Reading a nanobody interface against a bacteriophage protein

A leucine on a loop of the target, a bacteriophage protein from Morganellaceae, lies where the three binding loops (CDRs) of a nanobody converge. Every gain, loss and tie described here, like every structure, is a computed estimate rather than a measurement.

Target sequence: MLVEITLSPIPNQTTSFTIGTDLIDLTLESRLGNIFATVQKNGEYLVCNRICRNLSYICRWLVFVDIEGNTDPQYTGLGSRYKLVWNDEI

Starting nanobody: EVQLVESGGGLVQPGGSLTLSCAASGFVSSFDKMAWYRQAPGKKRELVAAIFAGGNTIYMDSVKGRFTISRDNAKNSVYLQMNSLRAEDTAVYYCARHFWDPGEKDSWGQGTLVTVSS

Predicted complex (target, then binder):
Amino acid sequence: MLVEITLSPIPNQTTSFTIGTDLIDLTLESRLGNIFATVQKNGEYLVCNRICRNLSYICRWLVFVDIEGNTDPQYTGLGSRYKLVWNDEI
Amino acid sequence: EVQLVESGGGLVQPGGSLTLSCAASGFVSSFDKMAWYRQAPGKKRELVAAIFAGGNTIYMDSVKGRFTISRDNAKNSVYLQMNSLRAEDTAVYYCARHFWDPGEKDSWGQGTLVTVSS
């Protein structure tokens, strides 16, 4: 299953979404031109302050894609150029 | 240490088709993402298509419906079927392996030239 996660183009945000019966809490923070992610699944931390890079996993299922090139996500392009996708395939 | 070698580029007429191949030598994790990028003269390198380990795909808008990315994990290979080629598809096409862990470097091929004469 591949699902796009809705994001706003702002420097810091917290959002929640559901995948099946799992509640995912996502915090994105911009620092020095990088985005760092903290992810919880049903209250359990999967990653804390994980740097976000193009097409590399934040956690096992979650990845940013630069749909225009090969750059790491910047907050001004969140939800447009930089798509966050959840992919639960092995 | 993973080496990527592209092949299949060449000269083709508008409306024609090409299949690009990318063979990986060395270990590619089933969690690595494979992608095709292209770069035309004077332009930035742009994503063409990406394929996840489980077969889900992402395409740039201008190639949707014309290009198909596929992978064969048993052969350590990724392919790009390009149909209905246009002059604007002229570029050097690069294969990339995006490592599953952000702490490691991605791998890139040397590129294969596709020329669509108009």

Numbering runs sequentially along each chain, without an antibody scheme. That leucine is target Leu55, and it meets binder Lys33, Ala50 and His98. CDR2 covers the target's strand residues Leu2, Val63, Val65 and Asn87, CDR3 follows its Ser56 and Tyr57, and the framework reaches its Glu68 and Asn70. Each trial alters the template, the best design so far, and is compared with it.

What does Gly54→Arg do in the binder's CDR2?

Result: The variant ranks lower. Glycine only grazes target Glu89. Arginine could in principle pair with that acid, but the variant cannot be placed reliably, so there is no evidence that it does.

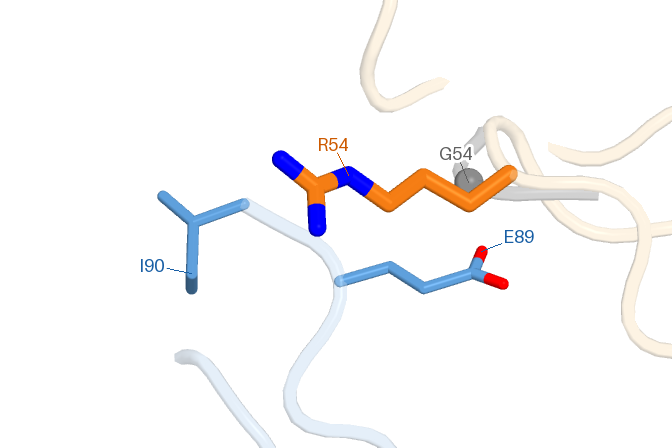
Gly54→Arg near target Glu89 and Ile90, with the old side chain gray, the new one orange and target residues blue. Throughout, dashed lines are the polar contacts of just the one model drawn; the discussion ignores those that don't recur across predictions.

How does Phe99→Val fare in CDR3?

Result: Predicted affinity falls. Phe99 hydrogen-bonds to target Ser56 through its backbone, and the valine variant's pose is uncertain. Valine has the same backbone groups, so the contacts do not explain the loss.

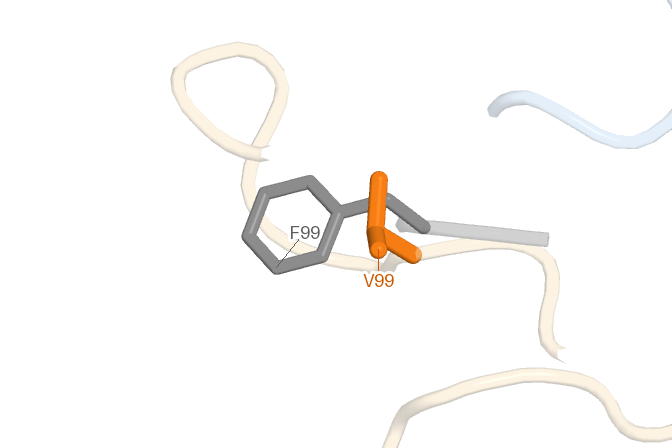
Phe99→Val, with no target residue close enough to be drawn.

Back in CDR2, what follows from Gly54→Ile?

Result: This is expected to be a weaker binder. Glycine's light touch on target Glu89 gives way to an unsettled pose. Since both a charged and a hydrophobic replacement lose, the position may need glycine's small size or backbone freedom.

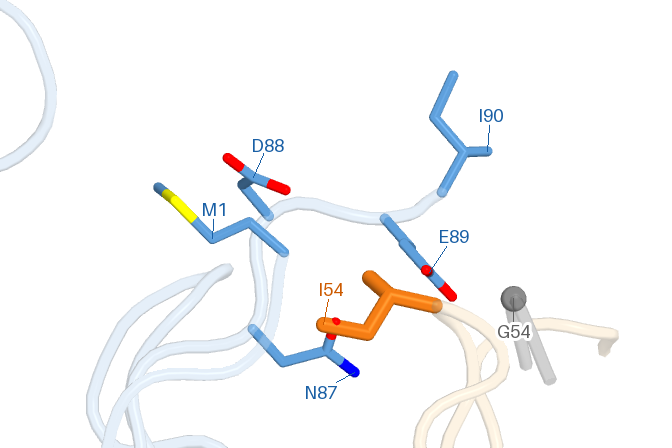
Gly54→Ile laid onto the template's pose, near target Met1, Asn87, Asp88, Glu89 and Ile90.

What happens with Asn56→Ser, also in CDR2?

Result: The ranking is about the same, and the template stays. Asparagine rests against target Leu2 and hydrogen-bonds to target Asn87. Serine keeps the leucine contact and bonds to target Glu89 instead, apparently an even trade.

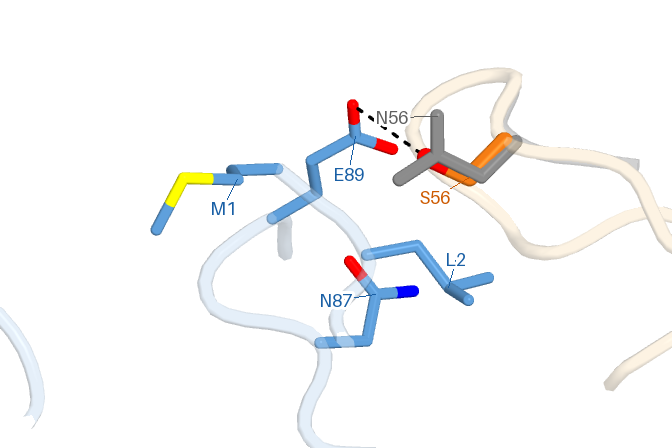
Asn56→Ser among target Met1, Leu2, Asn87 and Glu89.

What about Asn56→Ile at the same position?

Result: The change is expected to hurt, and no dependable pose emerges. Unlike asparagine and serine, isoleucine has no side-chain group that can hydrogen-bond to target Asn87 or Glu89, which may account for the difference.

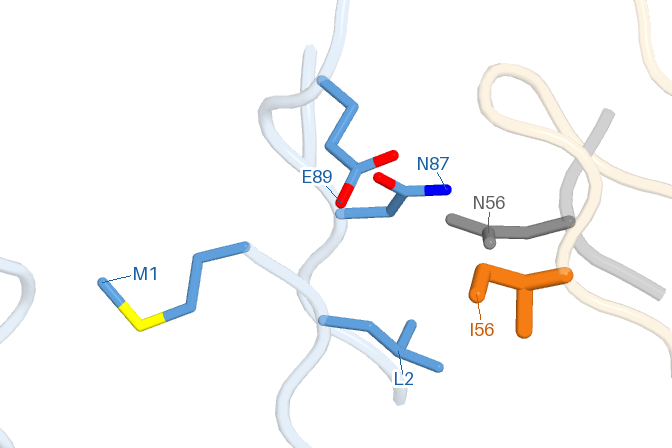
Asn56→Ile among target Met1, Leu2, Asn87 and Glu89.

How does the interface respond to Gly55→Ala in CDR2?

Result: The modelled interface improves, and Ala55 enters the template. Glycine has no steady target contact, whereas the backbones of binder Ala55 and Asn56 now hydrogen-bond to target Glu89. The methyl group may steady the loop in a suitable shape. Elsewhere, framework Tyr37 loses its hydrogen bond to target Asn70.

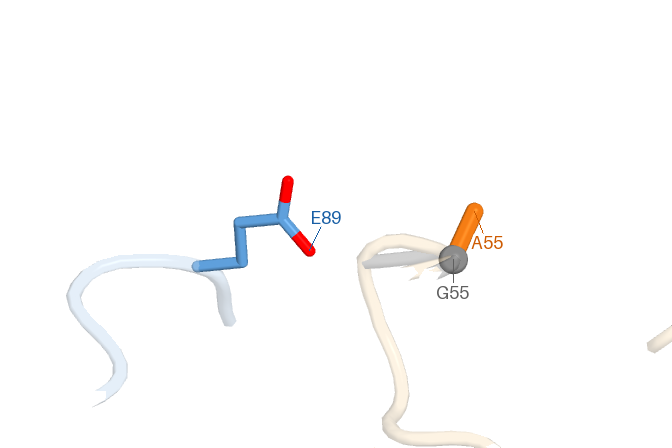
Gly55→Ala beside target Glu89.

What comes of combining Ser30→Trp in CDR1 with Gly54→His and Asn56→His in CDR2?

Result: The variant ranks far lower, and its placement is unreliable. In the template, Ser30 and Gly54 only brush target Ile90 and Glu89, respectively, while Asn56 bonds to target Asn87 and Glu89. All the replacements add bulk, so crowding is plausible, but none can be blamed alone.

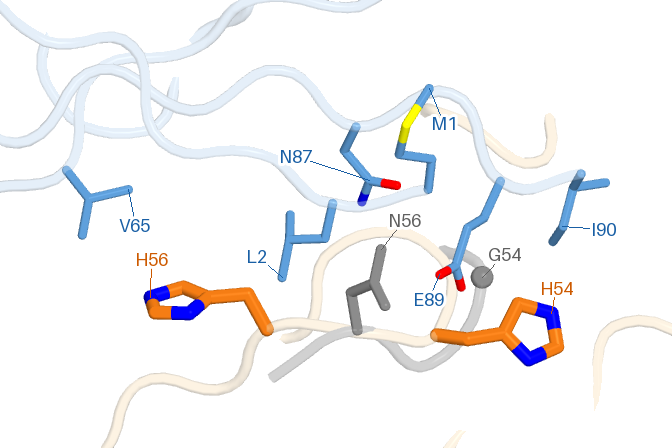
Asn56→His and Gly54→His near target Met1, Leu2, Val65, Asn87, Glu89 and Ile90.

What is the effect of Lys33→Ile in CDR1?

Result: Predicted affinity rises sharply, and Ile33 is carried forward. Lysine lies against target Leu55 and Val63 and hydrogen-bonds to that leucine's backbone. Isoleucine gives up the bond, keeps the packing and also reaches target Tyr57. Burying a charge is costly, so this hydrophobic patch probably suits a nonpolar side chain better.

Other contacts adjust too. The backbones of binder Phe31 and Ala53 bond to target Tyr57 and Asn87, respectively, and binder Phe52 meets target Val85. The recently gained backbone bonds to target Glu89 disappear.

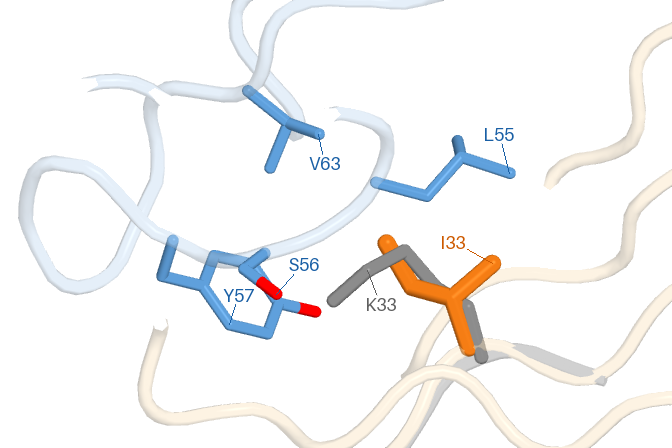
Lys33→Ile with target Leu55, Ser56, Tyr57 and Val63.

How does Asn56→Ser behave on this template?

Result: Predicted affinity is essentially level, and the change is not kept. Serine retains asparagine's bond to the backbone of target Met1 and its packing against target Leu2. It drops the bond to target Asn87 and the packing against target Met1 and Glu89, and binder Phe52 also leaves Asn87. Those contacts seem dispensable here.

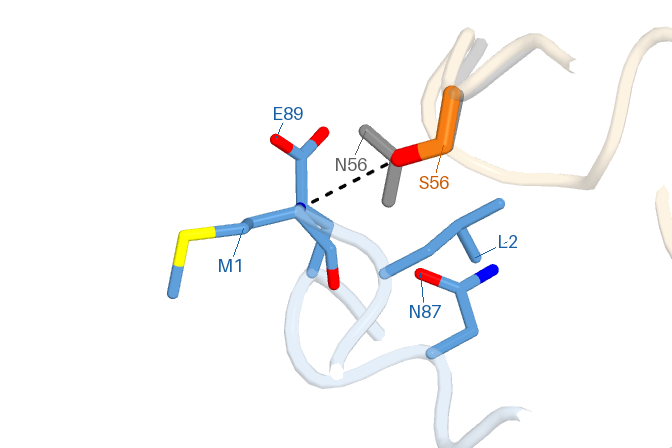
Asn56→Ser beside target Met1, Leu2, Asn87 and Glu89.

What do Asn56→His and Ile58→Arg in CDR2 do together with Pro102→Glu in CDR3?

Result: The variant is expected to be a much weaker binder, with no trustworthy pose. In the template, Asn56 bonds to target Met1 and Asn87, Ile58 covers target Leu2 and Val65, and Pro102 lies against target Arg50, Ile51, Arg53 and Ser56. A charge facing hydrophobic strands, a bulkier residue 56 or a looser CDR3 could each contribute.

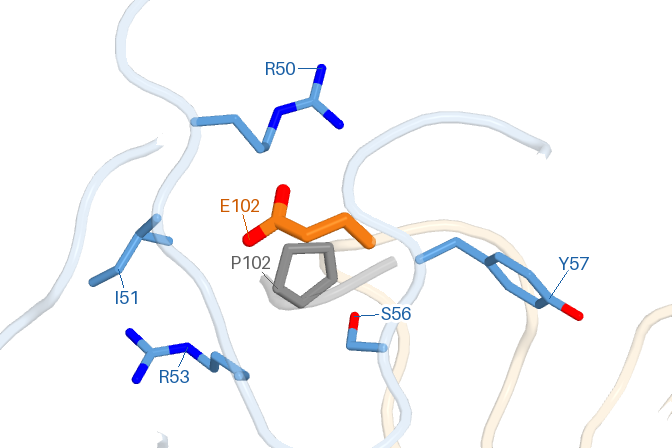
Pro102→Glu near target Arg50, Ile51, Arg53, Ser56 and Tyr57.

Where does Asp101→Asn in CDR3 leave the design?

Result: The modelled interface deteriorates. Aspartate forms a salt bridge with target Arg50, while asparagine merely skims target Arg50 and Ser56. Binder Phe31 also loses its backbone bond to target Tyr57. Aspartate and asparagine are similar in shape, so the charge is probably what matters.

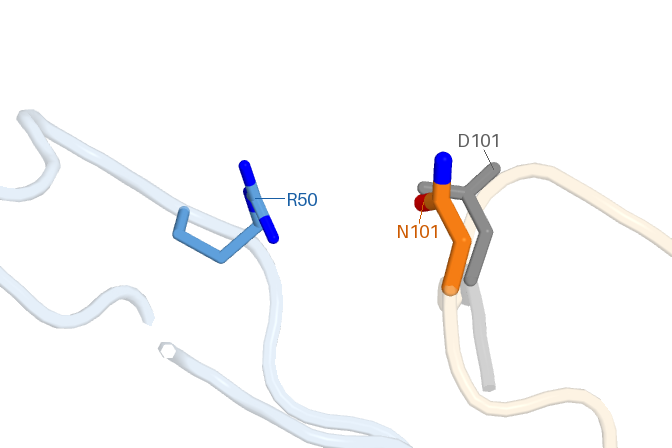
Asp101→Asn beside target Arg50.

What if Asn56→Ser in CDR2 comes with Phe99→Pro and Trp100→Tyr in CDR3?

Result: The variant ranks higher, and all three changes join the template. Tyr100 keeps tryptophan's packing against target Tyr57 but not its backbone bond there, and it now lies against target Arg60 and bonds to that residue's backbone. Pro99 has no lasting contact, giving up the bond to target Ser56. Binder Ser56 again holds target Met1 and Leu2.

Meanwhile, binder Phe52 trades target Val63 and Val85 for Leu55 and Val65, and binder Phe31 loses its bond to target Tyr57. Serine alone is neutral, which suggests a role for the CDR3 changes, though neither is isolated.

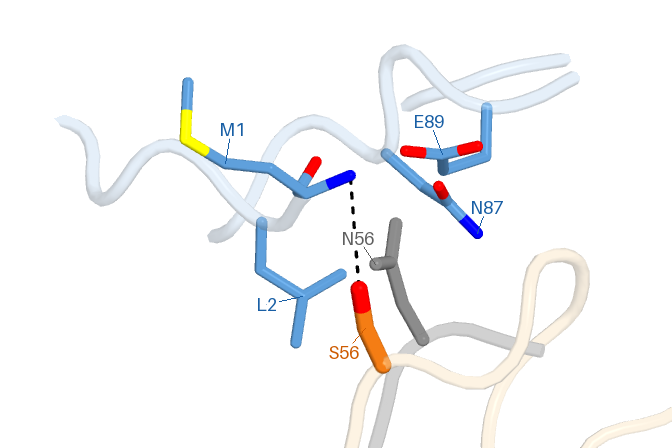
Asn56→Ser with target Met1, Leu2, Asn87 and Glu89.

How do Ile33→Leu, Ser56→Lys and Tyr100→Met, one in each CDR, fare together?

Result: Predicted affinity falls steeply. Leu33 keeps target Leu55 but loses target Tyr57 and Val63. Lys56 still meets target Leu2 without bonding to target Met1. Met100 lies against target Tyr57, Arg60 and Trp61 but lacks tyrosine's hydrogen bond. Framework Leu47 also parts from target Ile67 and Glu68. New contacts, such as binder Tyr37 against target Leu55, apparently do not compensate, and the loss cannot be assigned to one change.

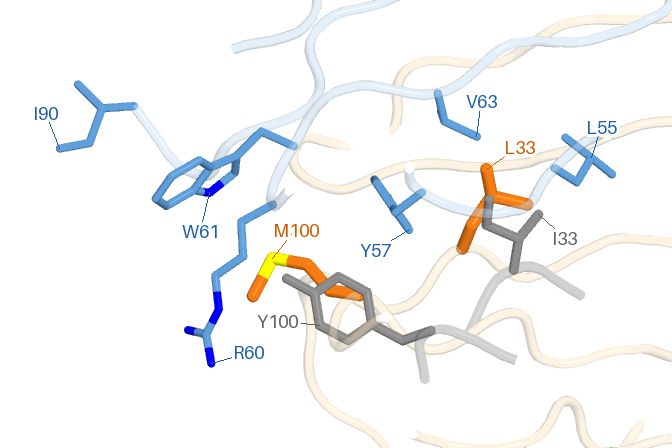
Tyr100→Met and Ile33→Leu near target Leu55, Tyr57, Arg60, Trp61, Val63 and Ile90.

What does Phe52→Arg do in CDR2?

Result: The modelled interface deteriorates greatly. Phenylalanine sits against target Leu2, Leu55 and Val65. Arginine instead meets target Tyr57 and Glu89 and bonds to the backbone of target Arg60. The pose shifts, separating binder Phe31, Ile33 and Leu47 from target Ile90, Val63 and Ile67, respectively. The hydrophobic surface under the ring probably cannot accommodate a charge.

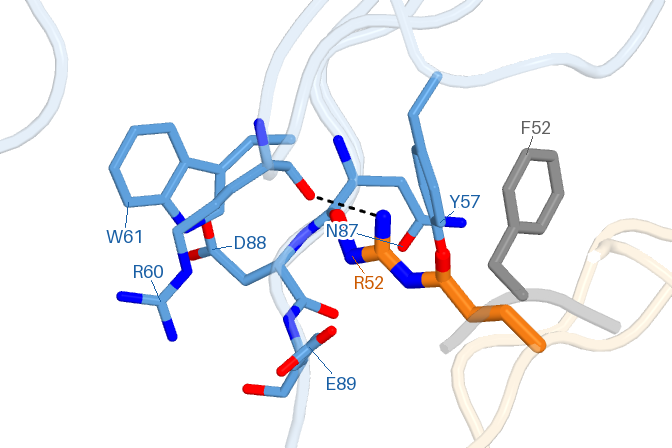
Phe52→Arg with the old binder laid onto the new pose, near target Tyr57, Arg60, Trp61, Asn87, Asp88 and Glu89.

What follows from Phe31→Met in CDR1 with His98→Phe and Pro102→Ala in CDR3?

Result: The ranking hardly moves, and the template stays. Met31 keeps the contact with target Ile90, Phe98 keeps target Leu55 and adds target Asn70, and Ala102 loses a faint touch on target Ser56. Elsewhere, binder Tyr37 gains target Gly69, while binder Phe52 leaves target Val65 and binder Tyr100 loses its hydrogen bond. Gains and losses may cancel.

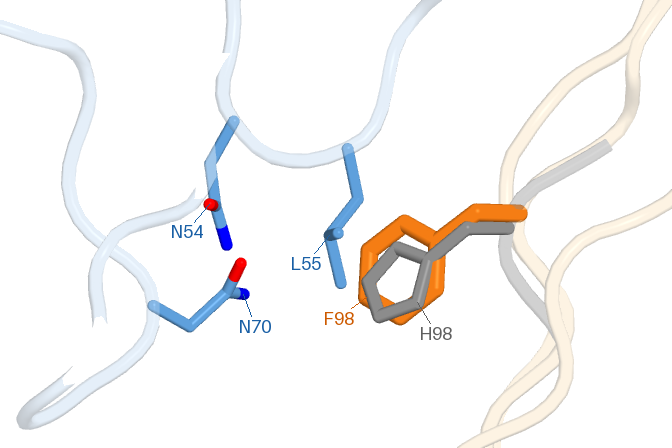
His98→Phe with target Asn54, Leu55 and Asn70.

How does Ile58→Met in CDR2 compare?

Result: It is expected to bind about as well, and isoleucine stays. Both side chains cover target Leu2 and Val65, suggesting that this spot accepts more than one hydrophobic shape.

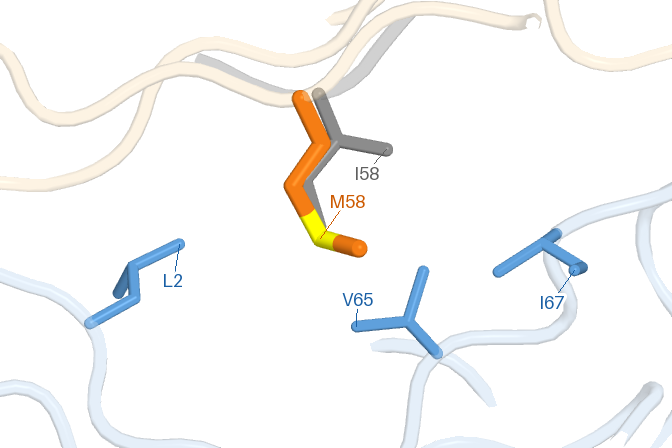
Ile58→Met near target Leu2, Val65 and Ile67.

The best design overall carries Lys33→Ile, Gly55→Ala, Asn56→Ser, Phe99→Pro and Trp100→Tyr. It ranks far higher than the start, and its interface is predicted with confidence.

Final nanobody: EVQLVESGGGLVQPGGSLTLSCAASGFVSSFDIMAWYRQAPGKKRELVAAIFAGASTIYMDSVKGRFTISRDNAKNSVYLQMNSLRAEDTAVYYCARHPYDPGEKDSWGQGTLVTVSS

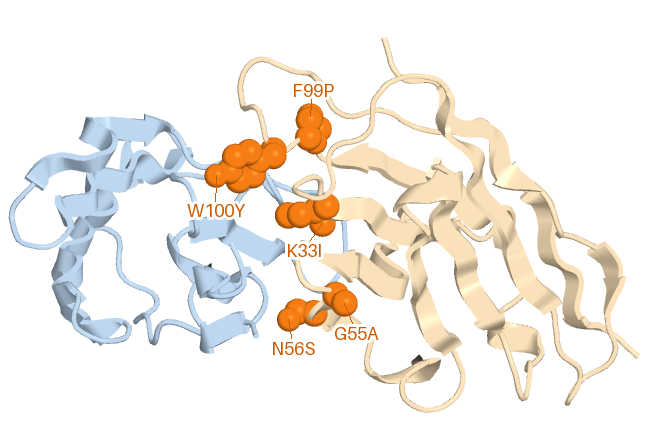
The whole final complex, with the target pale blue, the binder pale orange and side chains that differ from the start as orange spheres.

Against this target, the predictions favor a hydrophobic cover for its Leu55, Tyr57, Val63, Leu2 and Val65. On the binder, that means isoleucine at 33, phenylalanine at 52, and isoleucine or methionine at 58. In the CDR2 turn they favor small residues: glycine at 54, alanine at 55, and polar serine or asparagine at 56. In CDR3 they favor aspartate at 101, and Pro99 with Tyr100, a pair tested only alongside binder Ser56. Framework Tyr37, Leu47 and Trp108 hold the target loop from Ile67 to Asn70, though no trial varies them.

The predictions argue against positive charge at binder positions 33 and 52, bulk at 54, isoleucine at 56, valine at 99 and loss of the negative charge at 101.